# Editing a minibinder against malonyl-[acyl-carrier protein] O-methyltransferase

The bacterial target: MDIDWDDAADTFDREPDHGLRDPVVRTAWDERLGGWLPDRPGDLLDLGCGTGSLSLLAAERGFRVTGVDLSPRMTERARAKLAGTGAEVLTGDAARPPVEGRAFDVVLARHVVWALPDHEAALRHWWSLLRPGGRLVLVEGVWGGTGIPAERLTAALAQLNAEPRYERLSGDARLWGREVDDERYVVVATAP

The 63-residue starting binder: GIEEKKEKLRKLIEKFPDFARDFLIEEGIDPENISDDDLDLSLDFFEVIWLMRGETVEEVLAE

Modelled complex:
Amino acid sequence: MDIDWDDAADTFDREPDHGLRDPVVRTAWDERLGGWLPDRPGDLLDLGCGTGSLSLLAAERGFRVTGVDLSPRMTERARAKLAGTGAEVLTGDAARPPVEGRAFDVVLARHVVWALPDHEAALRHWWSLLRPGGRLVLVEGVWGGTGIPAERLTAALAQLNAEPRYERLSGDARLWGREVDDERYVVVATAP
Amino acid sequence: GIEEKKEKLRKLIEKFPDFARDFLIEEGIDPENISDDDLDLSLDFFEVIWLMRGETVEEVLAE
């Protein structure tokens, strides 16, 4: 098979669900991320950053990114992907990230909250890392009974007196590389 | 070995097909064609997630 990286867009249409490698999926996430993040770039903490996909999009928008993931293999991949961007990648616990004494304009977490046994404590801690006017951006969902329903996440944020804004993402097949019929969403909350 | 890891990952994907598909794809891993280089990364993903939940992958697969 002849792989032509210069024509990757055509090849990606045949290979669904490649994350940032598929330009349709990448553009969809970049567009959505642009709508959730503040217009003026600042300090962004990407919790459970994995291989750095959302961190890269944020860094390309001018944010000073710190990514955190518990897996050393993930952070190694993220450092390679983020090379030249100035982003920092730390191996650590997303629930209690190793950023003591720091504050952020954005705390971003995609598909992390559902896995935390004490998500209320984690959310309270993350909320405390935000500067006034900073945003907590949480991308979550429910996959065949796995995940966290928006009602439960919103209830947890209400304990912080946060006023979260909900946006359903299930209807945007570009984000998933396929049509989905389960609950996928983002919640954005601004710290006072 | 490699064959034990592949079987473990195959079982995880069978048990959580939508979850595994979406989450691996978000990391740039094709769940239908996982390279040997990505095998350990894929398994680490599941281990980390279930460890955060207070479980091991072995416990989850035994359910």
């Amino acid at each position: 098979m002849d792989i032509d990286w210069d024509d990757a867009a055509d090849t990606f249409d045949r290979e669904p669900d490649h994350g940032l490698r598929d330009p349709v999926v990448r553009t969809a996430w970049d567009e959505r991320l642009g709508g959730w993040l503040p217009d003026r770039p600042g300090d962004l903490l990407d919790l459970g950053c994995g291989t750095g996909s959302l961190s890269l999009l944020a860094a390309e928008r001018g944010f000073r990114v710190t990514g955190v993931d518990l897996s050393p293999r993930m952070t190694e991949r993220a450092r390679a992907k983020l090379a030249g961007t100035g982003a920092e990648v730390l191996t650590g616990d997303a629930a209690r990230p190793p950023v003591e004494g720091r504050a952020f304009d954005v705390v971003l977490a995609r598909h992390v909250v559902w896995a935390l046994p004490d998500h209320e404590a984690a959310l309270r801690h993350w909320w405390s890392l935000l500067r006034p006017g900073g945003r907590l951006v949480l991308v979550e969902g429910v996959w065949g009974g796995t995940g966290i329903p928006a009602e439960r996440l919103t209830a947890a944020l209400a304990q912080l007196n946060a006023e979260p804004r909900y946006e359903r993402l299930s209807g945007d097949a570009r984000l998933w590389g396929r049509e989905v019929d389960d609950e996928r969403y983002v919640v954005v909350a601004t710290a006072p | 070995g490699i064959e034990e890891k592949k079987e473990k990952l195959r079982k995880l994907i069978e048990k959580f097909p939508d979850f595994a598909r979406d989450f691996l794809i978000e990391e740039g891993i094709d769940p239908e064609n996982i390279s040997d280089d990505d095998l350990d990364l894929s398994l680490d993903f599941f281990e980390v997630i279930w460890l955060m939940r207070g479980e091991t992958v072995e416990e989850v697969l035994a359910e």

The binder meets the target through its second and third helices. Helix 2 faces the target's Arg110, His111, Trp143, Arg178 and Arg184, helix 3 runs past Leu70, Arg73, Met74 and Arg77, and both reach Trp114.

All structures and binding outcomes here are predictions, with no experiment behind them. Each variant is made from, and compared with, the best design so far, called the parent. Edited residues belong to the binder, and the partners they touch belong to the target.

## F19L and R53H

Phe19, in helix 2, packs against Trp114, Trp143 and Thr146. Arg53, in helix 3, hydrogen-bonds to the Trp114 backbone and rests on Trp114 and Ala115. Provided both edits are present, the binder's predicted grip holds, and the parent stays. Leu19 keeps only Trp114, and His53 only Ala115. A new hydrogen bond from the binder's Asp44 to the target's Ser71 may compensate.

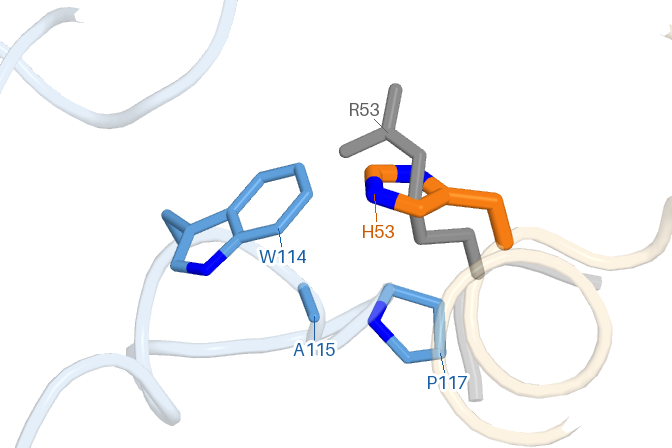
R53H beside Trp114, Ala115 and Pro117, with the old side chain gray, the new one orange and target residues blue. Throughout, dashed lines are the polar contacts of just the one model drawn; some don't hold up in repeat predictions, and the text doesn't count them.

## D40E

Asp40, in helix 3, packs on Arg73 and forms a salt bridge with it. The predicted effect of D40E on binding is essentially null, so it is dropped. Glutamate keeps both interactions, probably because the flexible arginine accommodates a longer acid.

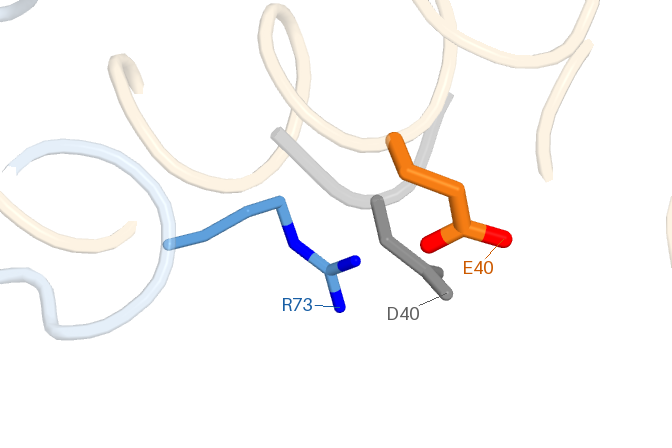
D40E with the target's Arg73.

## F45S

Phe45, in helix 3, lies against Met74. After F45S, the binder is predicted to bind as before, and the parent is unchanged. Serine hardly reaches Met74, but the binder's Phe23 leaves His111 and Trp143 to pack there, perhaps standing in for the missing ring.

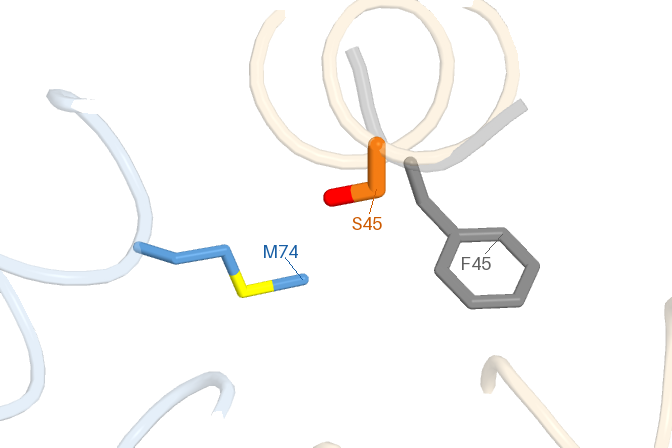
F45S with the target's Met74.

## E27D

Glu27, in helix 2, packs on the target's Thr51 and hydrogen-bonds to its side chain and backbone. With E27D present, the modelled hold stays about the same, and the edit is set aside. Aspartate preserves these contacts and adds Met74, suggesting that either acid fits.

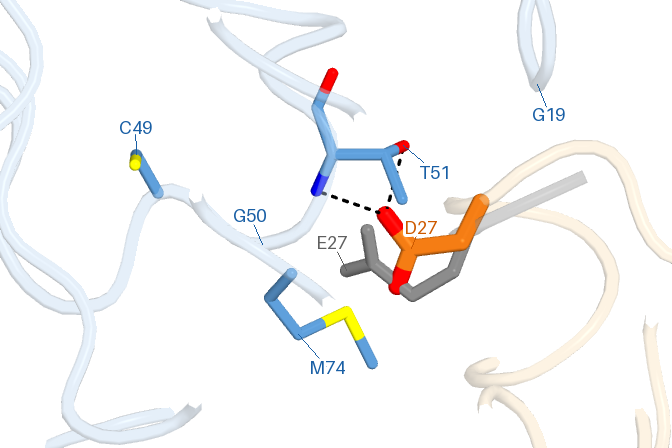
E27D near the target's Thr51 and Met74.

## D22Y

Asp22, in helix 2, hydrogen-bonds to Trp143 and forms salt bridges with Arg178 and Arg184. D22Y has no clear effect on predicted binding and is not kept. Tyrosine hydrogen-bonds to His111 and packs on His111, Trp143, Trp176 and Arg184, apparently trading charge pairing for packing of similar worth.

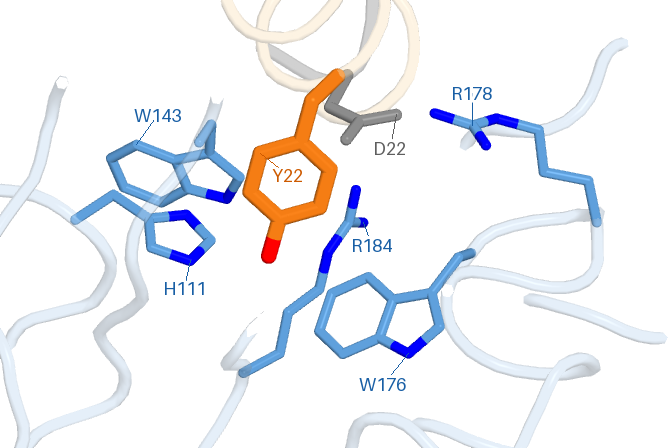
D22Y among the target's His111, Trp143, Trp176, Arg178 and Arg184.

## I49V

Ile49, in helix 3, packs on Trp114. After I49V, the binder is expected to bind as before, so the parent stands. Valine still reaches Trp114, which may be enough, although the binder's Trp50 and Met52 lose their contacts.

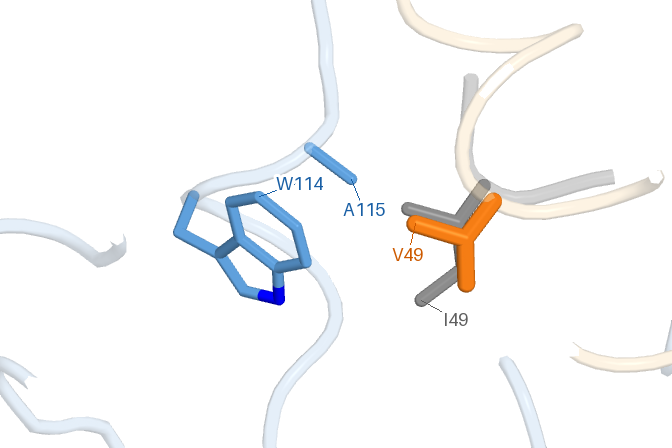
I49V beside the target's Trp114 and Ala115.

## D40A

This edit removes the helix 3 acid that pairs with Arg73. With D40A in place, the predicted grip holds, and the edit is left behind. Alanine packs on Arg73 without a salt bridge. The charge seems dispensable, perhaps because the binder's Asp44 pairs with the same arginine.

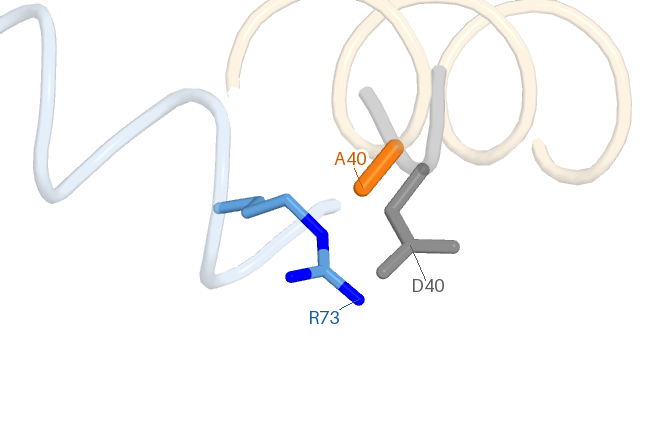
D40A with the target's Arg73.

## I49L

Here helix 3's Ile49, which rests on Trp114, becomes its isomer. The computed effect on binding is negligible, and the parent remains. Leucine also packs on Trp114, so the position of the branch appears to matter little.

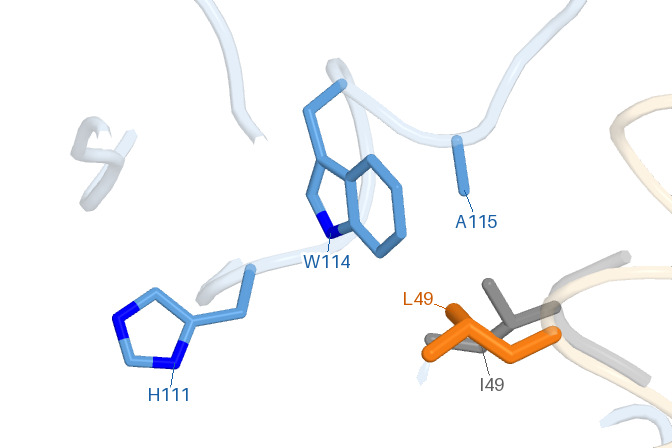
I49L near the target's His111, Trp114 and Ala115.

## I25F

Ile25, in helix 2, only grazes the target's His18 and Gly19. After I25F, the binder is predicted to bind more tightly, and this variant becomes the parent. Phenylalanine packs on the target's Val25, Trp176 and Gly177. The larger ring probably buries nonpolar surface that isoleucine cannot reach, outweighing lost contacts at the binder's Glu26 and Trp50.

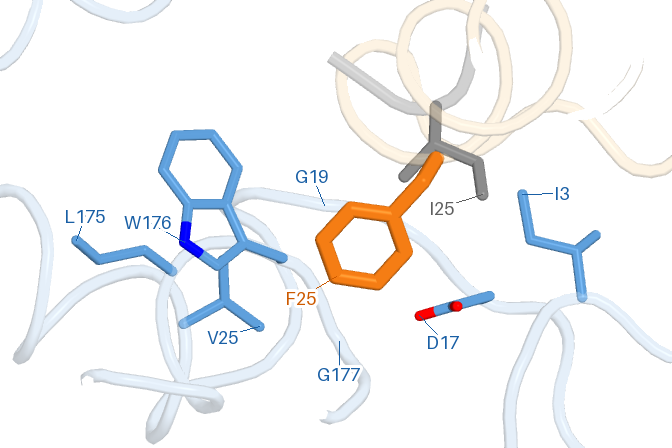
I25F near the target's Gly19, Val25, Trp176 and Gly177.

## R21K and I49M

The binder's Arg21, in helix 2, packs on Arg178 despite their like charges. Ile49, in helix 3, now touches Trp114 and Ala115. Provided both edits are present, the predicted hold tightens, and both carry forward.

Lys21 still packs on Arg178, and Met49 on Trp114. The binder's Trp50 regains Trp114, its Asp44 hydrogen-bonds to Ser71, and its Glu26 exchanges a hydrogen bond to His111 for one to the target's Ser53. These adjustments may explain the gain, but neither edit can be credited alone.

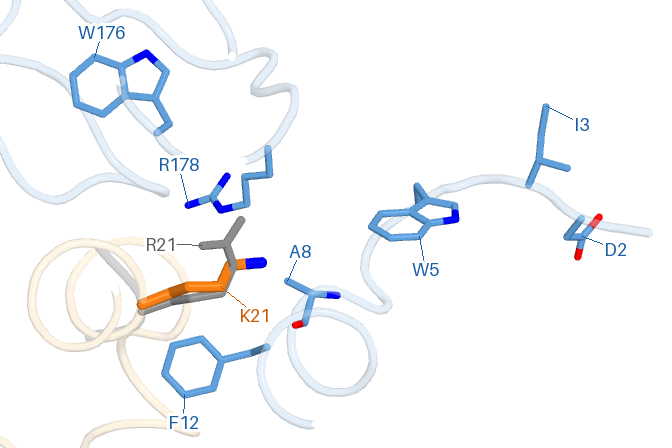
R21K near the target's Phe12, Trp176 and Arg178.

## R53I

The binder's Arg53, in helix 3, packs on Trp114 and Ala115 and hydrogen-bonds to the Trp114 backbone. The predicted effect of R53I on binding is unfavorable, so arginine stays. Isoleucine retains only Ala115. Yet histidine loses the same contacts without penalty, alongside F19L in an earlier parent, so those losses may not be the whole explanation.

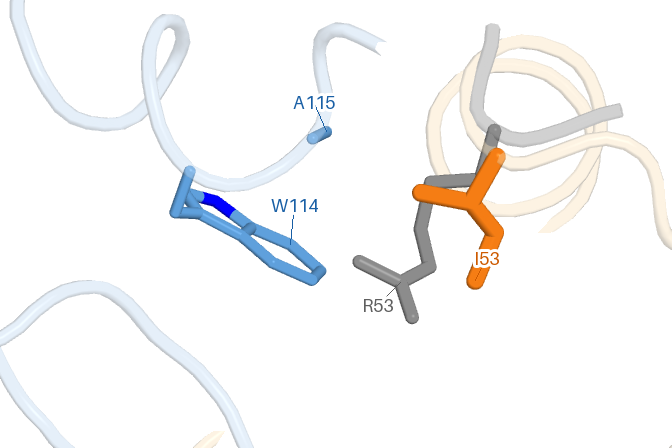
R53I beside the target's Trp114 and Ala115.

## D44W

Asp44, in helix 3, hydrogen-bonds to Ser71 and meets Arg73 through packing and a salt bridge. After D44W, the binder is expected to bind far more loosely, and the edit is discarded. Tryptophan keeps only the packing, and the binder's Asp40 stops packing on Arg73. A bulky, uncharged ring probably suits this polar spot poorly.

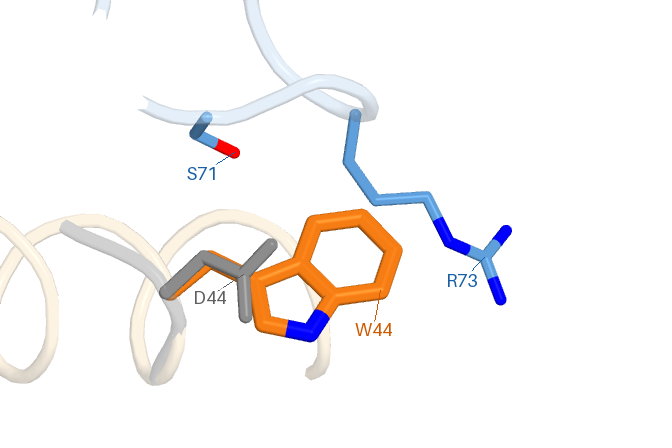
D44W with the target's Ser71 and Arg73.

## L41A

Leu41, in helix 3, nestles among the target's Thr51, Arg73, Met74 and Arg77. With L41A present, the modelled hold loosens sharply, so leucine stays. Alanine reaches only Arg77. It likely leaves a gap where leucine covers the methionine and the nonpolar stems of the arginines.

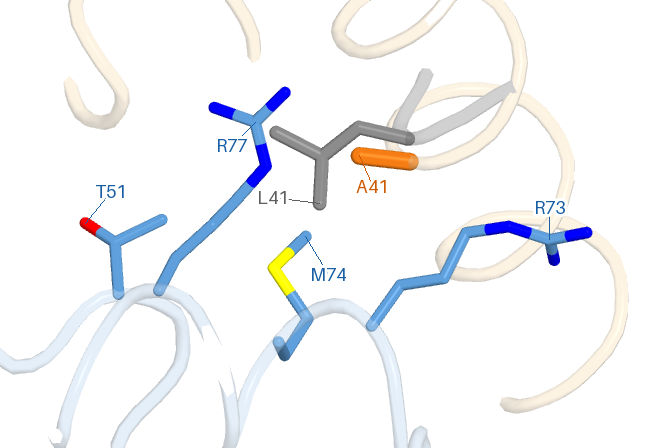
L41A among the target's Thr51, Arg73, Met74 and Arg77.

## E27Y

Glu27, in helix 2, packs on and hydrogen-bonds to the target's Thr51. E27Y has an unfavorable effect on predicted binding and is dropped. Tyrosine packs on the target's Gly50, Thr51 and Met74, but the hydrogen bond disappears and the binder shifts. The binder's Phe25 also loses a backbone hydrogen bond to the target's Gly19. Since aspartate is tolerated, the site seems to prefer a smaller hydrogen-bond acceptor.

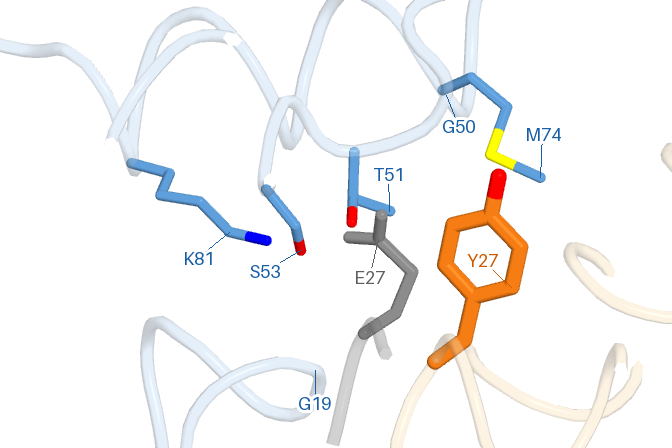
E27Y near the target's Gly19, Gly50, Thr51 and Met74.

## K21M

Lys21, in helix 2, lies against Arg178. After K21M, the binder is predicted to bind as before, and lysine is retained. Methionine scarcely meets Arg178, suggesting that this contact contributes little, or that removing a like charge offsets its loss.

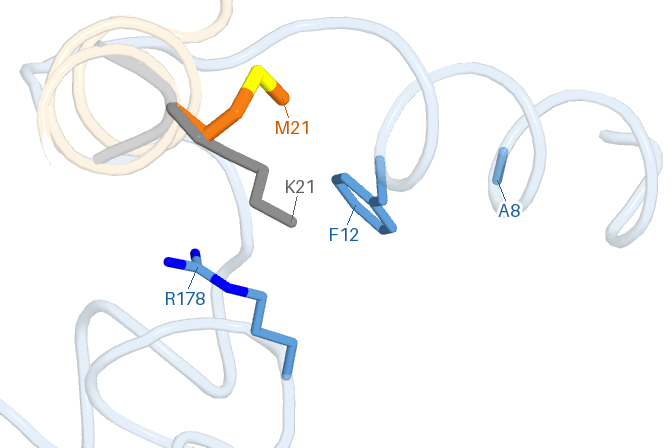
K21M near the target's Ala8, Phe12 and Arg178.

## D38Y

Asp38, in helix 3, forms a salt bridge with Arg77. Provided D38Y is present, the predicted grip loosens, and the parent stands. Tyrosine packs on Arg77 but cannot balance its charge. That probably contributes to the predicted weakening, as may the hydrogen bonds lost by the binder's Phe25 and Glu26.

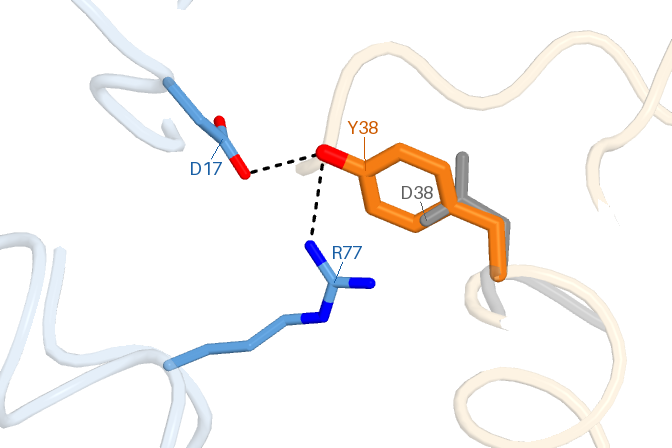
D38Y near the target's Asp17 and Arg77.

## K21I and F23V

In helix 2, Lys21 touches Arg178, while Phe23 packs on Met74 in this parent. The pair's computed effect on binding is unfavorable, and neither is kept. Neither new residue makes a lasting target contact, and the binder shifts. The tolerance of K21M casts suspicion on the lost Phe23 ring, but no variant isolates F23V.

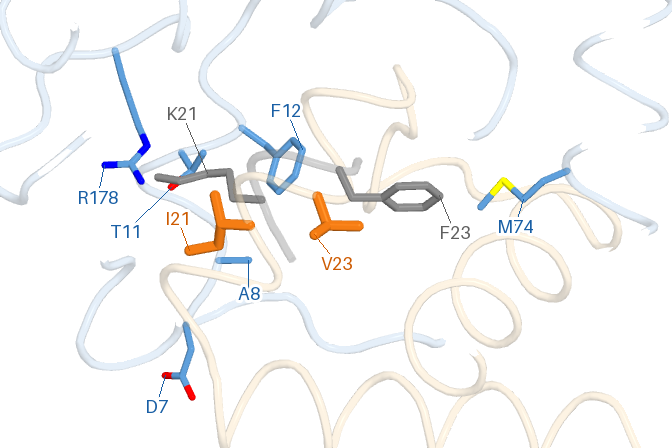
K21I and F23V with the target's Phe12, Met74 and Arg178.

## M52Y

Met52, in helix 3, packs on Ala115. After M52Y, the binder is expected to bind more tightly, and the variant becomes the parent. Tyrosine packs on Leu70, Ala115 and Leu116, and hydrogen-bonds to Asp93 and the Ala94 backbone. It plausibly suits this site because its ring covers nonpolar surface while its hydroxyl finds polar partners.

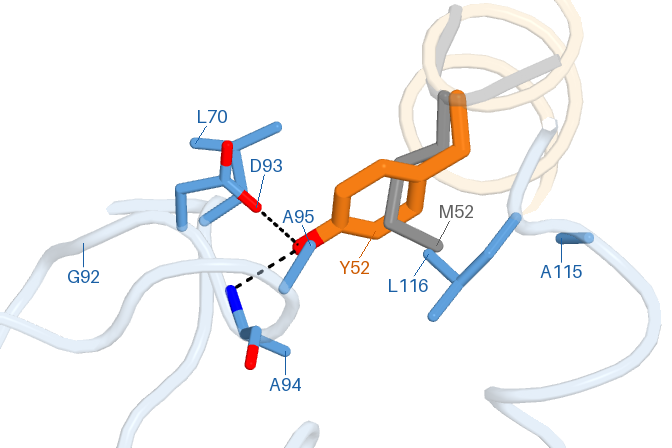
M52Y among the target's Leu70, Asp93, Ala94, Ala115 and Leu116.

## The resulting design

The best design overall carries R21K, I25F, I49M and M52Y. It is predicted to bind far better than the starting binder, with a confidently modelled interface.

Its sequence: GIEEKKEKLRKLIEKFPDFAKDFLFEEGIDPENISDDDLDLSLDFFEVMWLYRGETVEEVLAE

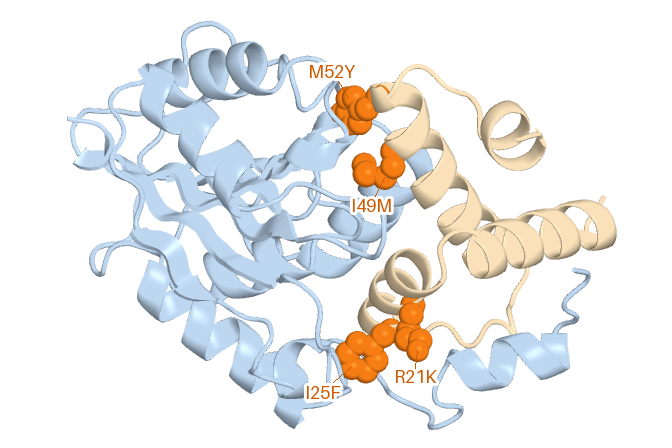
The whole final complex, with the target pale blue, the binder pale orange and side chains that differ from the start as orange spheres.

## What this target wants

The predictions favor a binder anchored by helix 3. Position 41 wants a nonpolar side chain of leucine's reach, filling the space by the target's Met74. Positions 44 and 38 want acids facing Arg73 and Arg77. The predictions also favor aromatic rings where these reach additional surface: phenylalanine at binder position 25, against the target's Val25 and Trp176, and tyrosine at 52, packing on Leu70 and Leu116 and hydrogen-bonding to Asp93.

Either acid suits position 27, opposite the target's Thr51. Arginine at 53 and phenylalanine at 23 are worth keeping, though the evidence at 23 comes from a paired edit. Binder positions 22, 40 and 45 tolerate the substitutions tried, and 49 accepts several nonpolar side chains against Trp114, with methionine and Lys21 favored as a pair.

The models argue against alanine at 41, isoleucine at 53, and aromatic rings in place of the acids at 27, 38 and 44.